# A nanobody against a Roadblock/LC7 domain-containing protein

The target is a Roadblock/LC7 domain-containing protein from Bacteria candidate phyla.

Target sequence: MNGQFSTITFTDAQIAKLEKFLNDFYTQTNVIWSILITNSGHLLVQRGFTNSFDVLTIAALTCNIFNSTMELAHIIGERNFSELFQEGSRVSLYYTALDGNYLLVSLFDDRTIPGVVKVASGEFSKNVKNILRKI

Starting nanobody, numbered sequentially along the chain: EVQLVESGGGVVQPGGSLRLSCAASGFTLGRYSMYWYRQAAGIERELIASIDSFGDTEYVDSVKGRFTISRDNSENTMYLQMNSLRAEDTGLYYCATRLTIGGELMAVWGQGTLVTVSS

Here is the predicted structure of the unmutated complex.
Amino acid sequence: MNGQFSTITFTDAQIAKLEKFLNDFYTQTNVIWSILITNSGHLLVQRGFTNSFDVLTIAALTCNIFNSTMELAHIIGERNFSELFQEGSRVSLYYTALDGNYLLVSLFDDRTIPGVVKVASGEFSKNVKNILRKI
Amino acid sequence: EVQLVESGGGVVQPGGSLRLSCAASGFTLGRYSMYWYRQAAGIERELIASIDSFGDTEYVDSVKGRFTISRDNSENTMYLQMNSLRAEDTGLYYCATRLTIGGELMAVWGQGTLVTVSS
């Protein structure tokens, strides 16, 4: 062991697998878009209609929102929250924490329901677990 | 400055116990997945235990039931309780995590603490 810090990079093959699983999630759920981000807001992969959105700003904001819920969990004696649902009148956001260091954030409207998004997010988490646990 | 520092290694007889500590500075340990790795001489590091930000733990089969990972968020410290130690548990033990530093996802490692199980 030579250094205390090393860059974690995903190979092209690993990114392709993440993209495939996110695409399967996207087609299963009919969400408007989904992004997979680190718990510090770094974007790993995205799928769906993101062109009219400031994805970098959304990643930072959603990361901060979820991190704030983790501080709340500590205060009220909960270990940590694994999910967050923000219901709007036209669109909603669903957050799922993956492997402690990653967050799946999905925007959806009435073409799907939160229960479908929740179940599919759980399956996505299982599918990507070994890729995301690499250190 | 982000840092992990292991302690608690030493020499122990087979069947004995040790508790390793991993003190974190520069970040809140409880918000991140934390890992214990070990490295025997001439072998690549192997992941042996993990605890995620939700408190869920995983272990490799060779240590399951003998080792327990835990953390104390008030002390910003992770632990590895090692019971029923065997000669094959001898090695250098590292704690590790993943953090974004300067916009880049990085592995962060401690320096390691040596565990010797004399047989």
């Amino acid at each position: 062991m030579n250094g205390q810090f090393s860059t974690i990079t995903f190979t092209d093959a690993q990114i392709a697998k993440l993209e495939k699983f996110l695409n399967d999630f996207y087609t299963q759920t009919n969400v408007i878009w989904s992004i997979l981000i680190t718990n510090s807001g770094h974007l790993l992969v995205q799928r769906g209609f993101t062109n009219s959105f400031d994805v970098l700003t959304i990643a930072a904001l959603t990361c901060n929102i979820f991190n704030s819920t983790m501080e709340l969990a500590h205060i009220i004696g909960e270990r940590n929250f694994s999910e967050l649902f923000q219901e709007g009148s036209r669109v909603s956001l669903y957050y799922t924490a993956l492997d402690g260091n990653y967050l799946l954030v999905s925007l959806f409207d009435d073409r799907t329901i939160p229960g479908v998004v929740k179940v599919a997010s759980g399956e996505f988490s299982k599918n990507v677990k070994n890729i995301l646990r690499k250190i | 400055e982000v840092q992990l520092v292991e302690s608690g290694g030493g020499v122990v007889q087979p069947g004995g116990s040790l508790r390793l500590s991993c003190a974190a500075s520069g970040f809140t340990l409880g918000r991140y997945s934390m890992y214990w790795y070990r490295q025997a001489a001439g072998i690549e590091r192997e992941l042996i235990a993990s605890i995620d930000s939700f408190g869920d733990t995983e272990y490799v089969d060779s240590v399951k039931g003998r080792f327990t990972i835990s953390r104390d968020n008030s002390e910003n410290t992770m632990y590895l309780q090692m019971n029923s130690l065997r000669a094959e548990d001898t090695g250098l033990y590292y704690c590790a995590t993943r953090l974004t530093i300067g916009g880049e996802l990085m592995a962060v490692w401690g320096q390691g603490t040596l565990v010797t199980v004399s047989s």

All structures and changes in binding described here are computed rather than measured.

## 1. Gly55Tyr

Gly55Tyr can be called neutral for predicted binding. The CDR2 glycine only grazes target Arg79, whereas tyrosine lies against it. The added contact brings no evident benefit, and the starting nanobody remains the parent sequence.

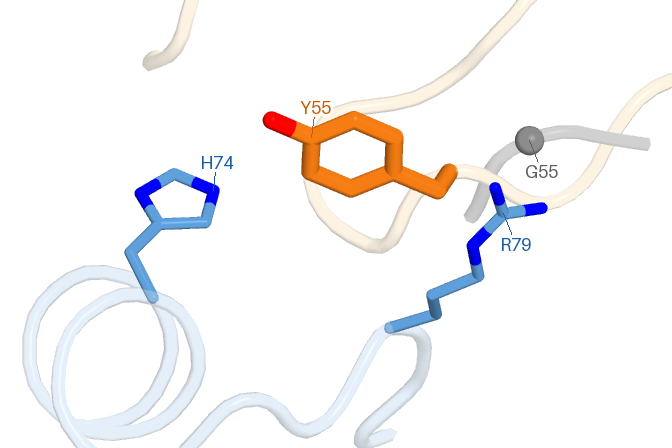
Gly55Tyr near target His74 and Arg79, with the old residue gray, the new one orange and target residues blue. Only one of the repeated predictions is pictured each time, with dashes for its possible hydrogen bonds; the text counts only contacts that most of the models share.

## 2. Arg98Lys

The binder bearing Arg98Lys is predicted to outperform the parent sequence, and replaces it. In CDR3, arginine rests against target Ile8, Arg133 and Ile135 and hydrogen-bonds to Tyr102 and the Leu132 backbone. Lysine keeps all of this, adding a salt bridge to target Asp99 and hydrogen bonds to Asn101 and the Lys134 backbone. Its compact charged tip probably fits among these partners better than a broad guanidinium group. Binder Leu47 also gains contact with target Arg133.

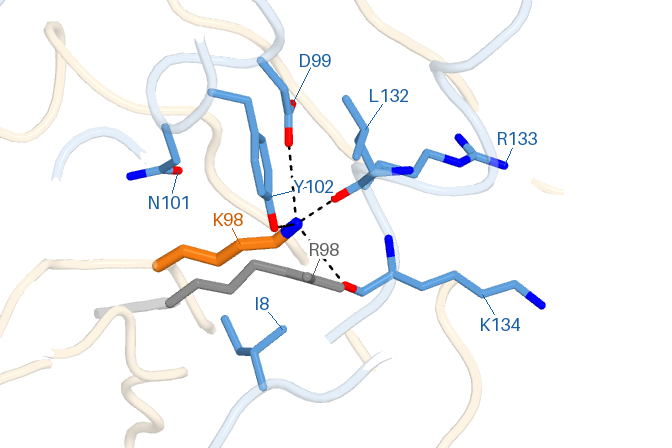
Arg98Lys among target Ile8, Asp99, Tyr102, Leu132 and Lys134.

## 3. Thr28Met

Thr28Met leaves predicted affinity essentially unchanged. The CDR1 threonine has no steady partner, while the longer methionine reaches target His74. That contact seems to be worth little, and threonine stays.

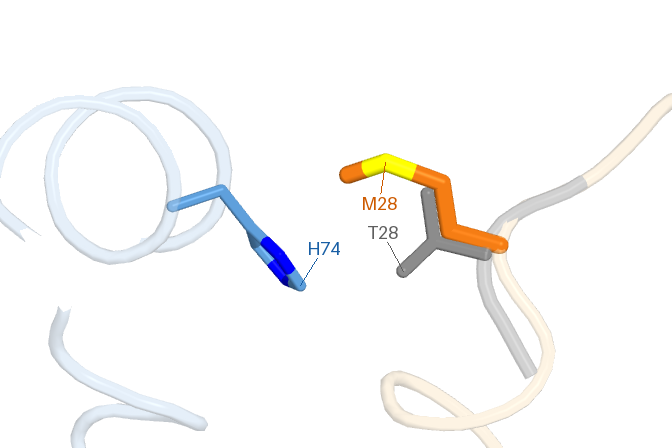
Thr28Met beside target His74.

## 4. Ala107Gln

In the presence of Ala107Gln, modelled binding appears diminished. The CDR3 alanine pairs its backbone with that of target Ser6 and nestles against Ile8 and Ile135. Glutamine keeps the pairing but loses target Ile135. Binder Tyr35 and Leu47 also stop packing against target Arg133, and binder Lys98 loses its salt bridge. A longer, polar side chain may fit poorly beside the two isoleucines.

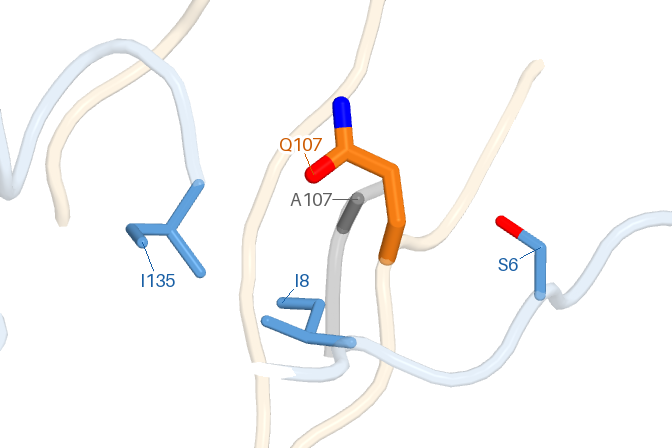
Ala107Gln with target Ser6, Ile8 and Ile135.

## 5. Gly30Gln

Gly30Gln counts as neutral for predicted binding. The CDR1 glycine brushes target Asn80. Glutamine extends toward target His74 and Arg79 as well, but engages none of the three firmly and is not kept.

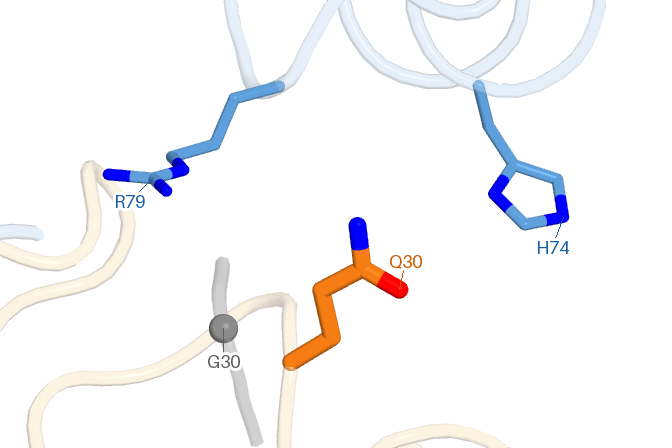
Gly30Gln near target His74 and Arg79.

## 6. Ser53Val, Lys98Val and Thr100Tyr

The variant bearing Ser53Val, Lys98Val and Thr100Tyr is predicted to underperform the parent sequence. Binder Val53 adds packing against target Met70 and Gly100, while binder Tyr100 trades a hydrogen bond to target Asn39 for contact with His42. Binder Val98 still meets both isoleucines but forfeits lysine's salt bridge and hydrogen bonds. That loss is a plausible cause, although the variant does not isolate it.

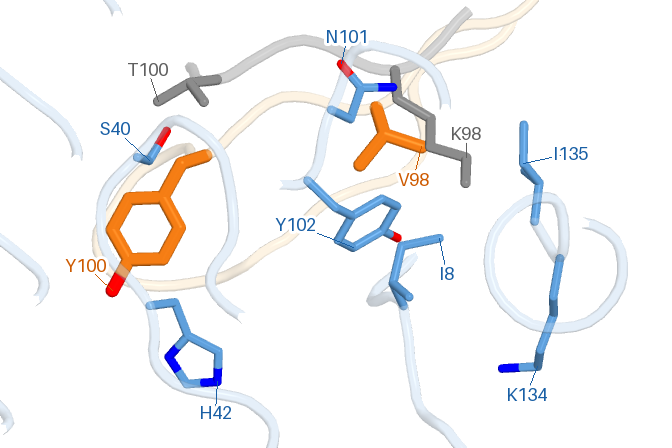
Lys98Val and Thr100Tyr with target Ile8, Ser40, His42, Asn101 and Ile135.

## 7. Tyr35Trp, Met106His and Ala107Ser

Together, Tyr35Trp, Met106His and Ala107Ser lower predicted affinity. Binder Trp35 keeps contact with target Ile135 but loses tyrosine's hydrogen bonds to Asp99 and the Arg133 backbone. Binder His106 gives up target Phe5 and bonds to Thr7, and binder Ser107 adds a bond to target Ser6. The new hydrogen bonds apparently do not repay the losses.

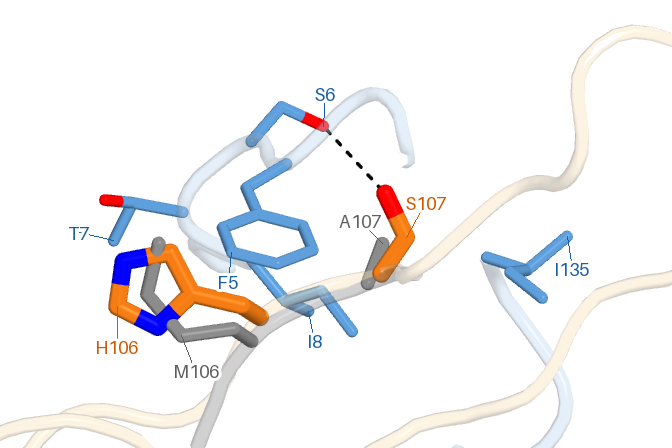
Met106His and Ala107Ser along target Phe5, Ser6, Thr7 and Ile8.

## 8. Gly30Tyr

With Gly30Tyr present, computed binding appears unaffected. Unlike glycine, tyrosine leans on target His74 and hydrogen-bonds to it. Binder Leu47, Thr100 and Leu105 lose contacts with target Arg133, Asn39 and Asn101, respectively, perhaps cancelling the gain. The parent sequence stands.

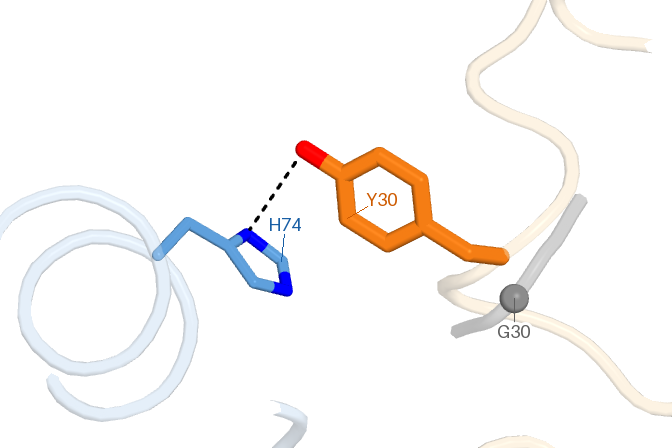
Gly30Tyr beside target His74.

## 9. Leu99Trp and Met106Leu

Leu99Trp with Met106Leu is best described as neutral for predicted binding. Binder Leu99 hardly reaches target Asn101, and tryptophan finds no lasting partner. Binder Leu106 only skims target Phe5, Ser6 and Thr7, where methionine lies closely, and binder Lys98 loses its bond to target Asn101. The contacts do not explain why these losses are tolerated. Neither substitution is kept.

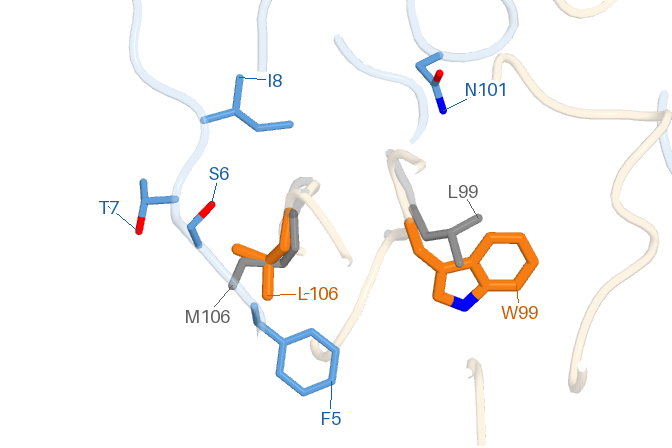
Leu99Trp and Met106Leu with target Phe5, Ser6, Thr7, Ile8 and Asn101.

## 10. Arg31Trp and Phe54Lys

The binder carrying Arg31Trp and Phe54Lys is predicted to surpass the parent sequence, and both substitutions are carried forward. In CDR1, tryptophan keeps arginine's contact with target His74 but drops the Glu71 salt bridge and the bond to the Met70 backbone. In CDR2, lysine abandons phenylalanine's contacts with target Arg79 and Ser82.

Elsewhere, binder Ser53 and Glu104 gain hydrogen bonds to target Arg79 and His42, respectively, while binder Ser33 and Trp109 lose contacts. With so much lost, the contacts do not readily explain the improvement, and neither substitution can be credited alone.

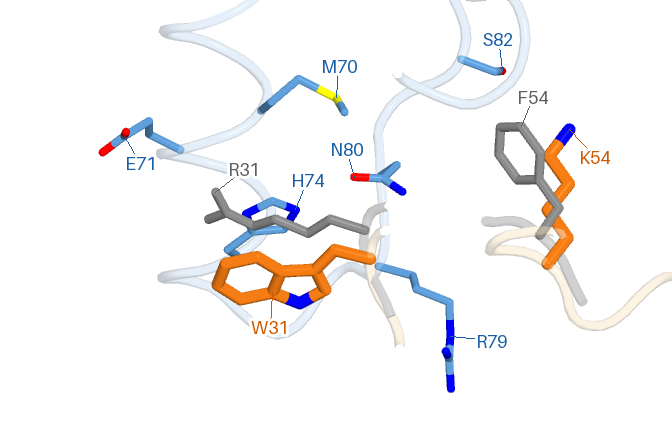
Arg31Trp and Phe54Lys with target Met70, Glu71, His74, Arg79 and Ser82.

## 11. Tyr35Val and Thr97Ile

Tyr35Val and Thr97Ile together lower predicted affinity sharply. In the parent sequence, Tyr35 lies against target Arg133 and Ile135 and bonds to the Arg133 backbone, while binder Thr97 just reaches target Ile135. The variant cannot be placed reliably on the target, so its contacts are unknown. Removing the aromatic ring, crowding binder position 97, or both could be responsible.

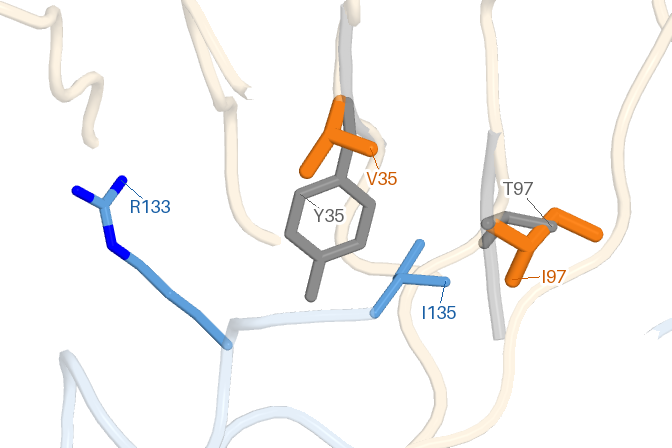
Tyr35Val and Thr97Ile laid onto the pose of the parent sequence, near target Arg133 and Ile135.

## 12. Glu58Asp

In the presence of Glu58Asp, predicted binding appears unaltered. The CDR2 glutamate forms salt bridges with target Lys129 and Arg133. The shorter aspartate keeps only the Arg133 bridge and packs against that residue, which seems sufficient. The parent sequence retains glutamate.

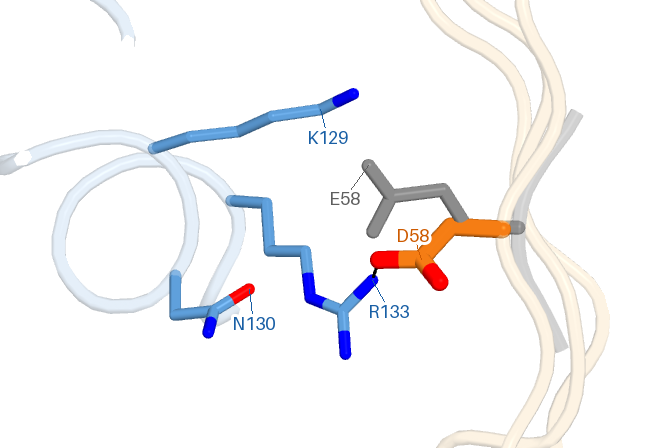
Glu58Asp near target Lys129, Asn130 and Arg133.

## 13. Asp52Glu and Lys98Gln

Asp52Glu with Lys98Gln counts as a loss for predicted binding. Binder Asp52 scarcely meets target Asp99. Glutamate gains a salt bridge to target Lys129 but brings its negative charge close to that of Asp99. Binder Gln98 preserves lysine's hydrogen bonds without its positive charge. Either change could make the surroundings of target Asp99 less favorable.

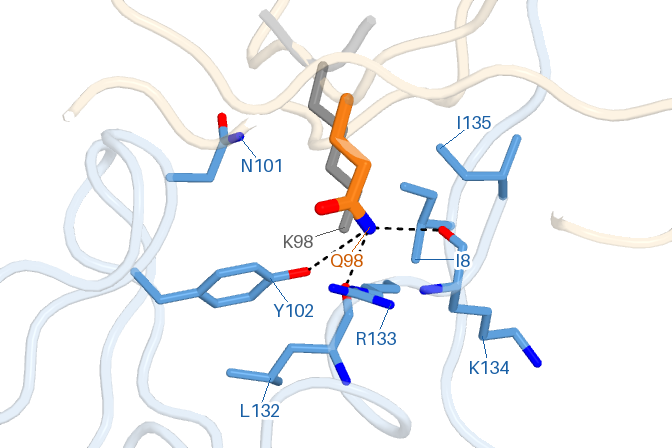
Lys98Gln among target Ile8, Asn101, Tyr102, Leu132, Lys134 and Ile135.

## 14. Tyr35Arg, Ser50Tyr and Glu58Asp

The binder bearing Tyr35Arg, Ser50Tyr and Glu58Asp is predicted to outperform the parent sequence, and takes its place. Binder Arg35 keeps tyrosine's bond to the target Arg133 backbone and its contact with Ile135, and adds a salt bridge to Asp99. Where binder Ser50 only approaches target Arg133, tyrosine lies against it and hydrogen-bonds to Asp99. Binder Asp58 again holds target Arg133 and releases Lys129. Since Glu58Asp alone is neutral, the gain probably involves one or both of the other substitutions.

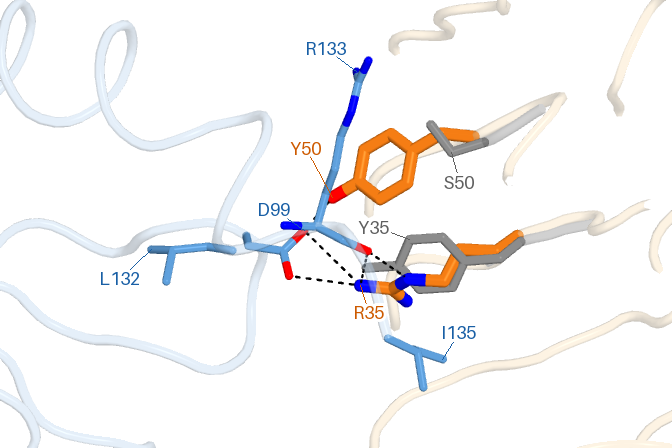
Tyr35Arg and Ser50Tyr with target Asp99, Leu132, Arg133 and Ile135.

## 15. Lys98Pro and Leu105Tyr

Lys98Pro and Leu105Tyr together reduce predicted affinity greatly. Proline still touches target Ile8 and Ile135 but cannot reproduce lysine's bonds to Asp99, Tyr102, Leu132 and Lys134. Binder Arg35 loses its salt bridge too. Binder Tyr105 keeps most of leucine's packing and adds a hydrogen bond to target Tyr102, so the dismantled polar network is the likelier cause.

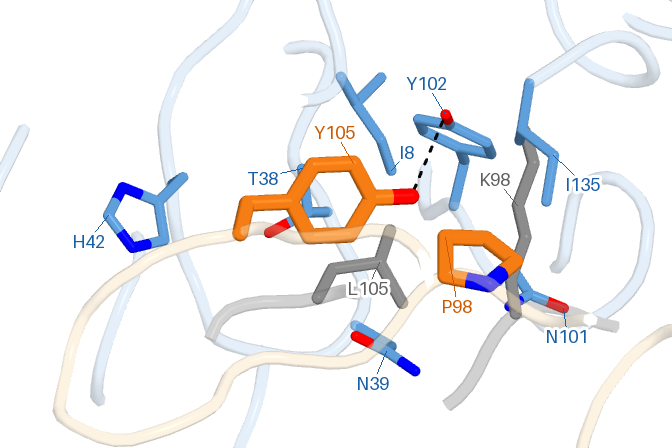
Lys98Pro and Leu105Tyr with target Ile8, Thr38, Asn101, Tyr102 and Ile135.

## 16. Lys98His

With Lys98His present, modelled binding appears severely diminished. Histidine keeps contact with target Ile8 and Ile135 and bonds to the Ile135 backbone, but loses lysine's links to Asp99, Tyr102, Leu132 and Lys134. Binder Arg35 also parts from target Asp99 and Ile135. A shorter, largely uncharged ring apparently cannot replace a flexible chain ending in a cation.

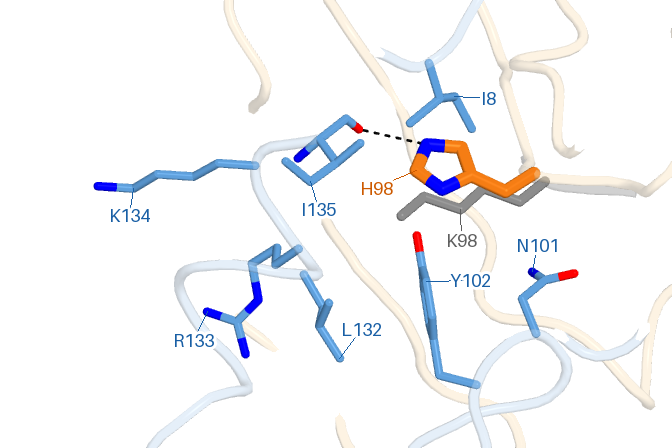
Lys98His among target Ile8, Tyr102, Leu132, Lys134 and Ile135.

## What the predictions favor

The best design is variant 14, which carries Arg31Trp, Tyr35Arg, Ser50Tyr, Phe54Lys, Glu58Asp and Arg98Lys. Its predicted binding is far better than that of the starting nanobody, with moderate confidence in the modelled interface.

Final sequence: EVQLVESGGGVVQPGGSLRLSCAASGFTLGWYSMRWYRQAAGIERELIAYIDSKGDTDYVDSVKGRFTISRDNSENTMYLQMNSLRAEDTGLYYCATKLTIGGELMAVWGQGTLVTVSS

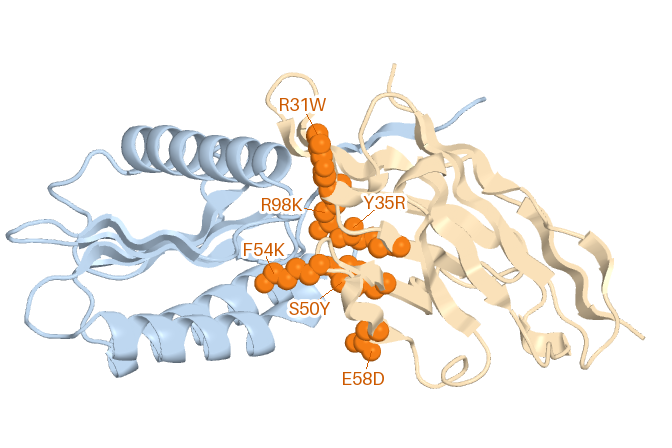
The final complex, with the target pale blue, the binder pale orange and side chains that differ from the start as orange spheres.

The clearest predicted preference is for lysine at binder position 98, where its hydrocarbon stem can lie against target Ile8 and Ile135 while its charged tip reaches Asp99 and nearby hydrogen-bond acceptors. Arginine does less well and histidine far less well. Valine, glutamine and proline each occur in poorer combinations.

Binder Arg35 and Tyr50, tested together, offer a cation and an aromatic hydrogen-bond donor to target Asp99 and Arg133. Either acidic residue serves at binder position 58. Binder Ala107 and Trp109 pair backbones with the target's N-terminal strand, flanked by hydrophobic packing, and small alanine is favored over glutamine at 107. Binder Trp31 and Lys54 are favored as a pair, for unclear reasons.

The predictions argue against disturbing the polar network around target Asp99 and the target's C-terminus, and against the combinations that put valine or tryptophan at binder position 35. Larger side chains at binder positions 28, 30 and 55 touch more of the target without improving predicted binding.